The surface that this nanobody covered on an XRE family transcriptional regulator from an Elusimicrobiota bacterium was largely hydrophobic, formed by leucine-rich helices, an adjoining loop and the C-terminal tail.

Target: MDTLAGQVGKNIRRYRMARRLSQEQLSERVDIHYTFLGHIERGNRLPSLNTLCRLAQALRVPISAFLKGISQTVPHLDP

Starting binder: EVQLVESGGGLVQAGGSLRLSCVASGISSDSWLMAWYRQPPGNERDWVATIIIDKLRYADSVKGRFTVSRDNAKNTLYLQMNSLEPEDTATYYCWDVINRIWGQGTLVTVSS

The two are predicted to dock like this:
Amino acid sequence: MDTLAGQVGKNIRRYRMARRLSQEQLSERVDIHYTFLGHIERGNRLPSLNTLCRLAQALRVPISAFLKGISQTVPHLDP
Amino acid sequence: EVQLVESGGGLVQAGGSLRLSCVASGISSDSWLMAWYRQPPGNERDWVATIIIDKLRYADSVKGRFTVSRDNAKNTLYLQMNSLEPEDTATYYCWDVINRIWGQGTLVTVSS
Repeated sequence: MDTLAGQVGKNIRRYRMARRLSQEQLSERVDIHYTFLGHIERGNRLPSLNTLCRLAQALRVPISAFLKGISQTVPHLDP
Repeated sequence: EVQLVESGGGLVQAGGSLRLSCVASGISSDSWLMAWYRQPPGNERDWVATIIIDKLRYADSVKGRFTVSRDNAKNTLYLQMNSLEPEDTATYYCWDVINRIWGQGTLVTVSS
């Protein structure tokens, strides 16, 4: 079962690849380190709202596109 | 510095209602992924509800009785608890999932 962070990361990666951007190219456009983008895409980290908005703008999608499929994900929250 | 502060807990009779507040400050004021958890006496923390921007998810045990809402102008997350049962007795915590920050908790005691 995918985690919430995993699903968000998969959606971001899908739209990045559709734009034919490397992680380095996208991270530069949104002013984050490419290793952080890698962590986001693999579901190891969740972005701040500001970072999520910048990603949506750079990929020309609404933020809701990154949230597709999460309603089917059981939230596993590690305290 | 405290980033999340819960309040509104107290003693209430079964069938009653309470509204909990979680005021977010600093880095947590911008968090788009927040949750409510509860810890019954002598037990581990159990998930209650999650807010994802404007989407809401609830544990089956509280569906239809609890409602989460958010006032962005006040940076406050609410938990409206109705039809309270003794098994709802717990310390309730808000949790900033993005920044991995817990609040201090607020105690809710539901008596028969």

All structures and binding effects were computed rather than measured. Each design was made from the best so far, the incumbent, and its edits were kept only if it did better.

The first design combined L33H in CDR1 with I98P in CDR3, replacing side chains that lay against target L4 and L46, respectively. The pair was expected to lower affinity for the target. No reliable pose emerged, but a polar histidine plausibly made a poor partner for target L4.

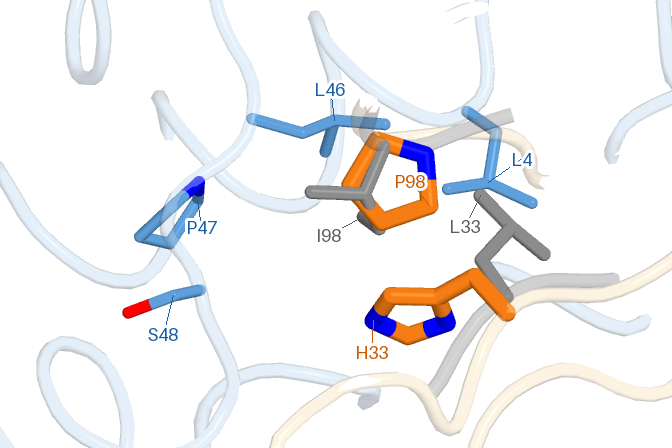
L33H and I98P are overlaid on the earlier pose, with old side chains gray, new ones orange and target L4, L46, P47 and S48 blue. The close-ups each come from a single predicted structure, whose polar contacts are dashed; the discussion ignores those that don't recur across predictions.

The next design carried L33T, K55Y and R100S. Binder L33 rested on target L4, while K55 and R100 only grazed target L67 and N44. Under these edits, predicted affinity went down. The pose was uncertain, though polarity at position 33 was again a possible cause.

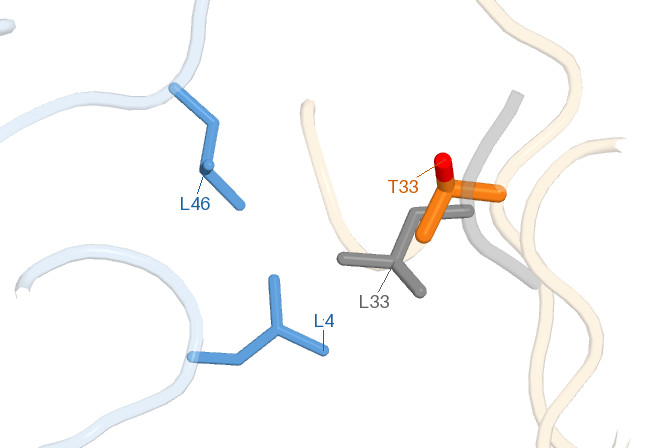
L33T is overlaid on the earlier pose beside target L4 and L46.

D30S and W32F both altered CDR1. Binder D30 brushed target L49, whereas W32 nestled among target L46, L49 and L52 and hydrogen-bonded to the backbone of P47. The pair was a predicted loss for binding. No dependable structure resulted, but phenylalanine is smaller and lacks the indole NH, so it probably sacrificed both packing and the hydrogen bond.

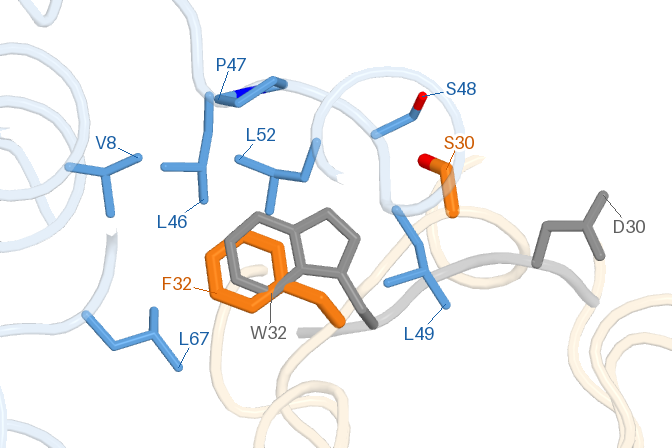
W32F and D30S are shown with target L46, P47, L49 and L52.

In CDR3, W95L and V97I replaced residues touching P79 and L77 of the target's tail. Given these edits, binding was expected to be essentially unaltered, and the incumbent stayed. The new contacts could not be established, though the tail may have tolerated an exchange of hydrophobic partners.

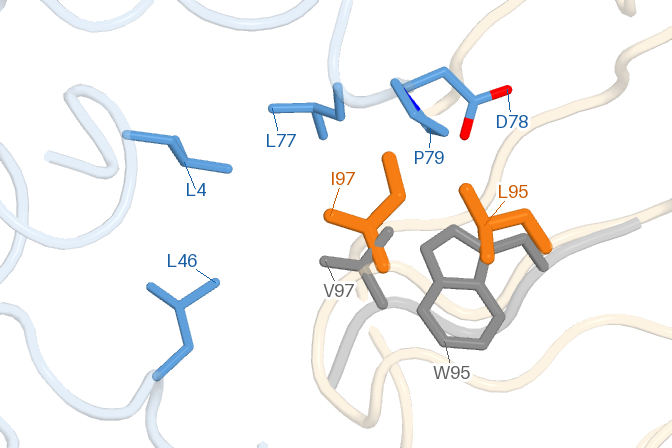
V97I and W95L are shown with target L46, L77 and P79.

I53F in CDR2 came with I98V, at positions where the isoleucines met target L67 and L46, respectively. The edits rendered the binder more potent in predicted binding, and this design became the incumbent. Binder F53 reached target L49 and L52 as well as L67, and V97 joined V98 against target L46, although W95 and W102 lost target P79. The aromatic ring probably filled the space between helices better, but its effect was not separated from that of I98V.

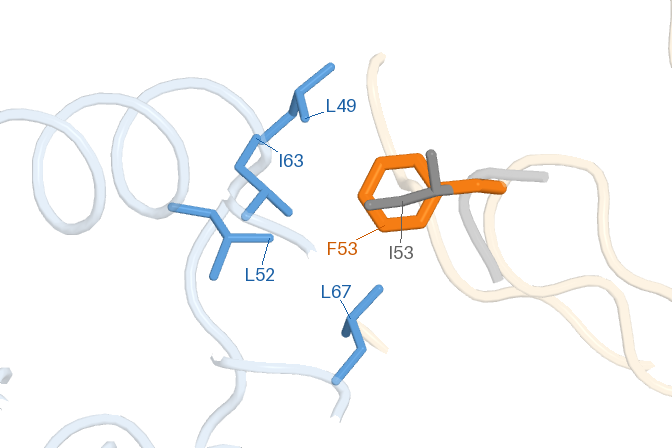
I53F is shown with target L49, L52, I63 and L67.

D30N, A35L and F53N followed. Binder D30 now leaned on target L49, A35 skimmed target L77, and F53 occupied the leucine cluster. After these edits, the binder was predicted to hold the target far more loosely than the incumbent did. It could not be placed reliably, but a small amide among leucines was a likely liability.

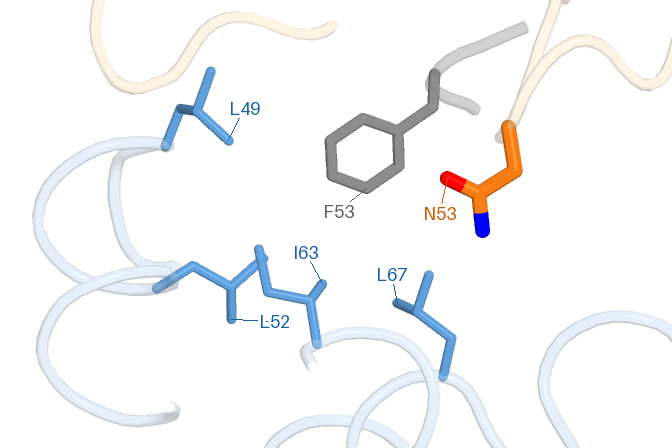
F53N is overlaid on the earlier pose beside target L49, L52, I63 and L67.

F53D replaced the same ring, while V97I enlarged a side chain touching target L46 and L77. Together they were expected to lower affinity sharply, and no trustworthy pose was found. Since V97I had appeared in a neutral design, the cost of burying a carboxylate was the likelier explanation.

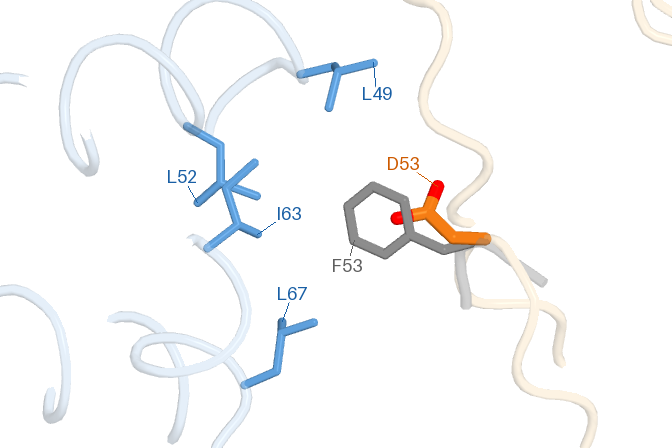
F53D is overlaid on the earlier pose near target L49, L52, I63 and L67.

Another design joined I52L, F53I and W95F, at positions contacting target L4, the leucine cluster and target L77, respectively. Under these edits, computed affinity went down. Binder L52 shifted to target I70, I53 scarcely reached target L67, and F95 kept target L77, while V97 lost target L46. Poorer filling of the cluster probably contributed.

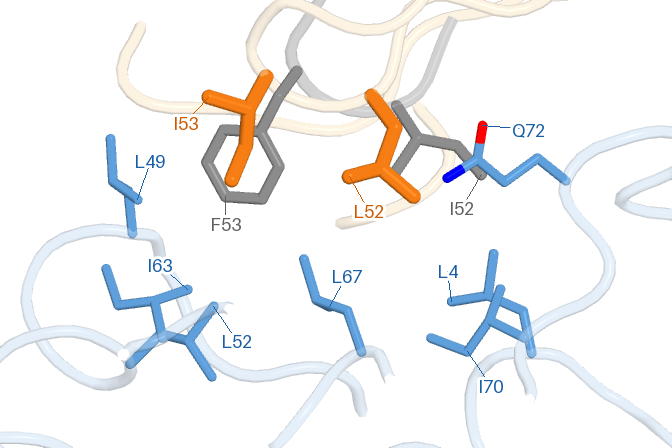
F53I and I52L are shown with target L4, L49, L52, L67 and I70.

T50I and V98M changed binder residues lying against target P75 and L46. The pair was a large predicted loss for binding. Either larger side chain might have crowded the interface, but without a credible pose the cause remained open.

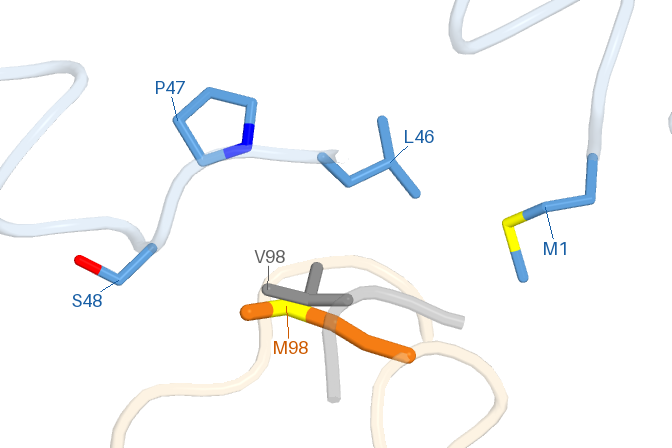
V98M is shown with target M1, L46, P47 and S48.

F53M, R57L and R100S were tried together. Binder F53 sat in the cluster and R57 touched target S71, while R100 lay against the like-charged target R45 and formed a salt bridge with target D78. Given these edits, binding was expected to be diminished. Binder M53 retained only target L49, L57 still met target S71, and S100 made no lasting contact. Thinner packing, the missing salt bridge or both could have been responsible.

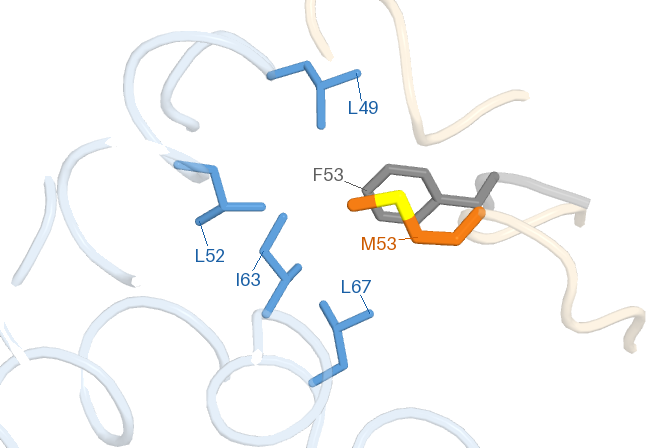
F53M is shown with target L49, L52, I63 and L67.

D30V and V98S, at positions touching target L49 and L46, were then combined with R100S, which removed the arginine beside target R45 and D78. They rendered the binder much less potent in predicted binding. The pose was unresolved, but the serines plausibly gave up both a nonpolar contact and a salt bridge.

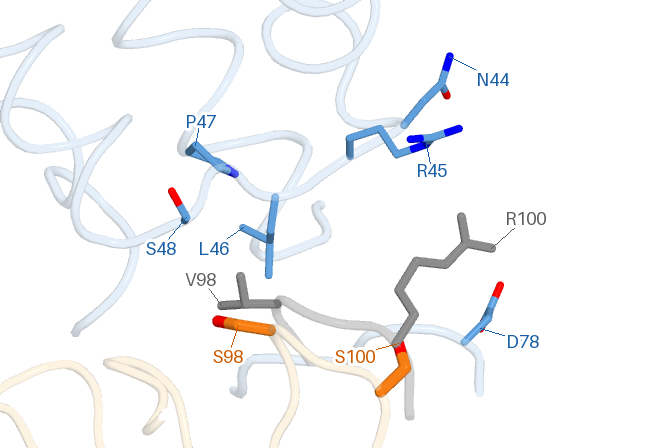
V98S and R100S are shown with target R45, L46 and D78.

T50D and F53Y altered the binder's contacts with target P75 and the leucine cluster. After these edits, the modelled binder held the target far more loosely than the incumbent did. No firm pose was obtained. Each edit brought a charge or hydroxyl toward a nonpolar surface, so either might have been costly.

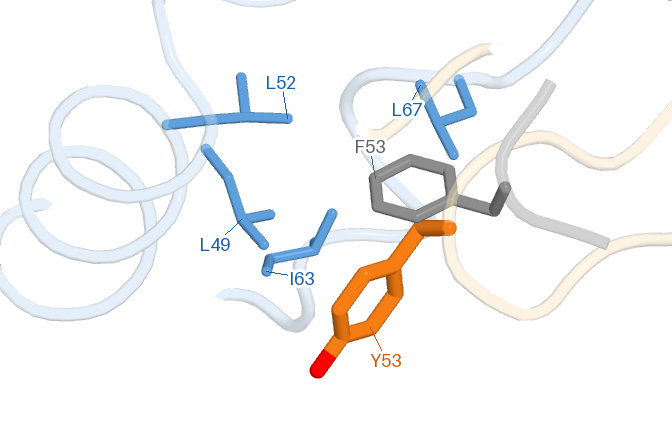
F53Y is shown with target L49, L52, I63 and L67.

L33V and V98P revisited the positions facing target L4 and L46. They were expected to raise affinity, and both were carried forward. Binder V33 touched both leucines and P98 kept target L46, although Y37 no longer packed against target L77. The branched valine may have fitted this site more snugly. Proline was evidently tolerable here, which pointed toward histidine as the first design's difficulty, though the backgrounds differed.

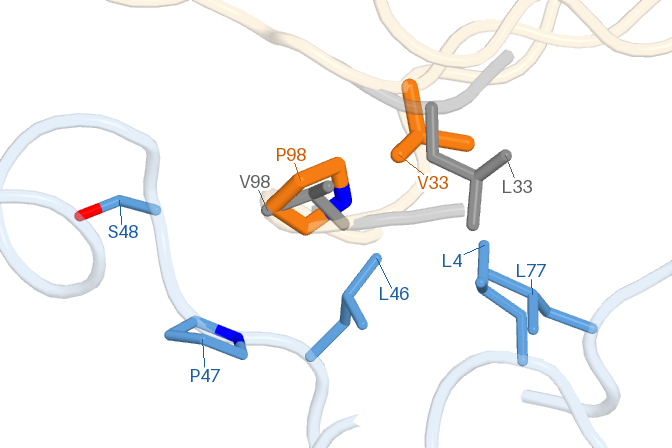
V98P and L33V are shown with target L4, L46 and L77.

F53I and P98I restored two starting residues. In the incumbent, F53 contacted target L49, I63 and L67, and P98 met target L46. Under these reversions, predicted affinity fell steeply. Binder I53 kept only target L67, and I98 still met target L46. Binder V33 and V97 lost that leucine and R100 its packing with target R45, while W32, T50 and K55 gained contacts. The result again suggested that isoleucine could not span the cluster.

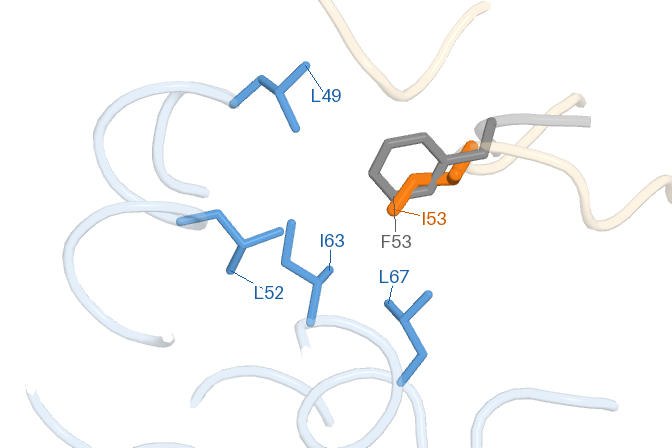
F53I is shown with target L49, L52, I63 and L67.

R57F, V97G and P98V came next. Binder R57 hydrogen-bonded to target T73 and the backbone of I70, and rested on P75. Binder V97 touched target L46 and L77, and P98 shared the former. The combination was a predicted gain for binding and became the incumbent. Binder F57 lay on target P75, while G97 and V98 made only glancing contacts. Elsewhere, binder D30 gained a backbone hydrogen bond with target L49, W32 met target P47 and Y37 met target P79, while W47 left target P75 and R100 withdrew from target R45. An aromatic ring against proline and relief of charge repulsion may both have helped, but no edit was isolated.

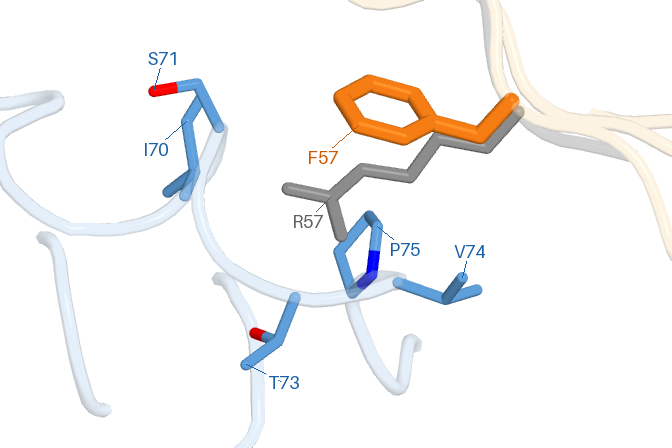
R57F is shown with target I70, S71, T73 and P75.

D30L and K55L replaced two charged binder residues, the first bonded through its backbone to target L49 and the second resting on target S71. After these edits, the binder was predicted to hold the target more tightly than the incumbent did, and both were kept. Neither leucine made a persistent contact, although binder R100 gained packing against target P79. The contacts did not clearly explain the improvement.

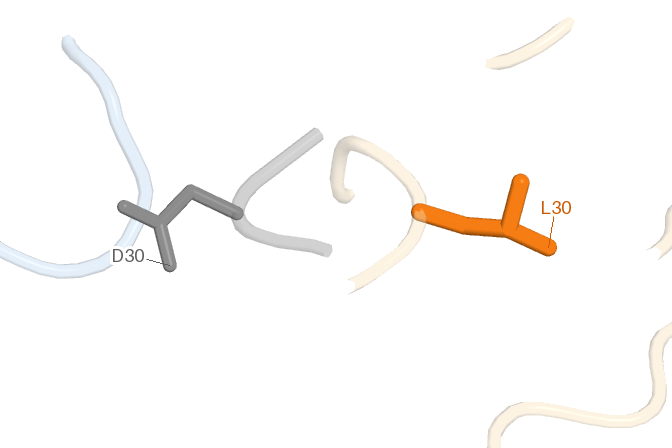
D30L is shown with the old binder overlaid on the new pose and no target residue near enough to draw.

This last design was the best overall, with predicted binding far better than that of the start. It carried D30L, L33V, I53F, K55L, R57F, V97G and I98V.

Final binder: EVQLVESGGGLVQAGGSLRLSCVASGISSLSWVMAWYRQPPGNERDWVATIIFDLLFYADSVKGRFTVSRDNAKNTLYLQMNSLEPEDTATYYCWDGVNRIWGQGTLVTVSS

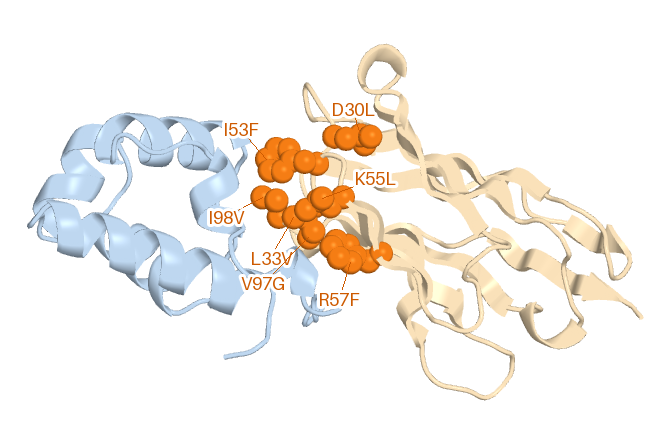
The final complex is shown with the target pale blue, the binder pale orange and side chains that differ from the start as orange spheres.

The predictions favored an aromatic core against the target's helices. Binder W32 covered target L46, L49, L52 and L67 and hydrogen-bonded to the backbone of P47, while binder F53 spanned target L49, L52, I63 and L67. Beside them, a compact nonpolar residue at binder position 33 suited target L4 and L46, and valine or proline was accepted at position 98. The target's tail was held mainly by nonpolar packing, with binder W47 on V74, I52 and F57 on P75, T50 and W95 on L77, and Y37, W95 and W102 on P79. Binder R100 added a hydrogen bond to the backbone of target D78.

The predictions disfavored designs that replaced binder W32 or F53, put polar residues at position 33, placed methionine or serine at 98, changed T50 to isoleucine or aspartate, or shortened R100 to serine. Because the edits always came in groups, these preferences remained inferences, with phenylalanine at position 53 the best supported.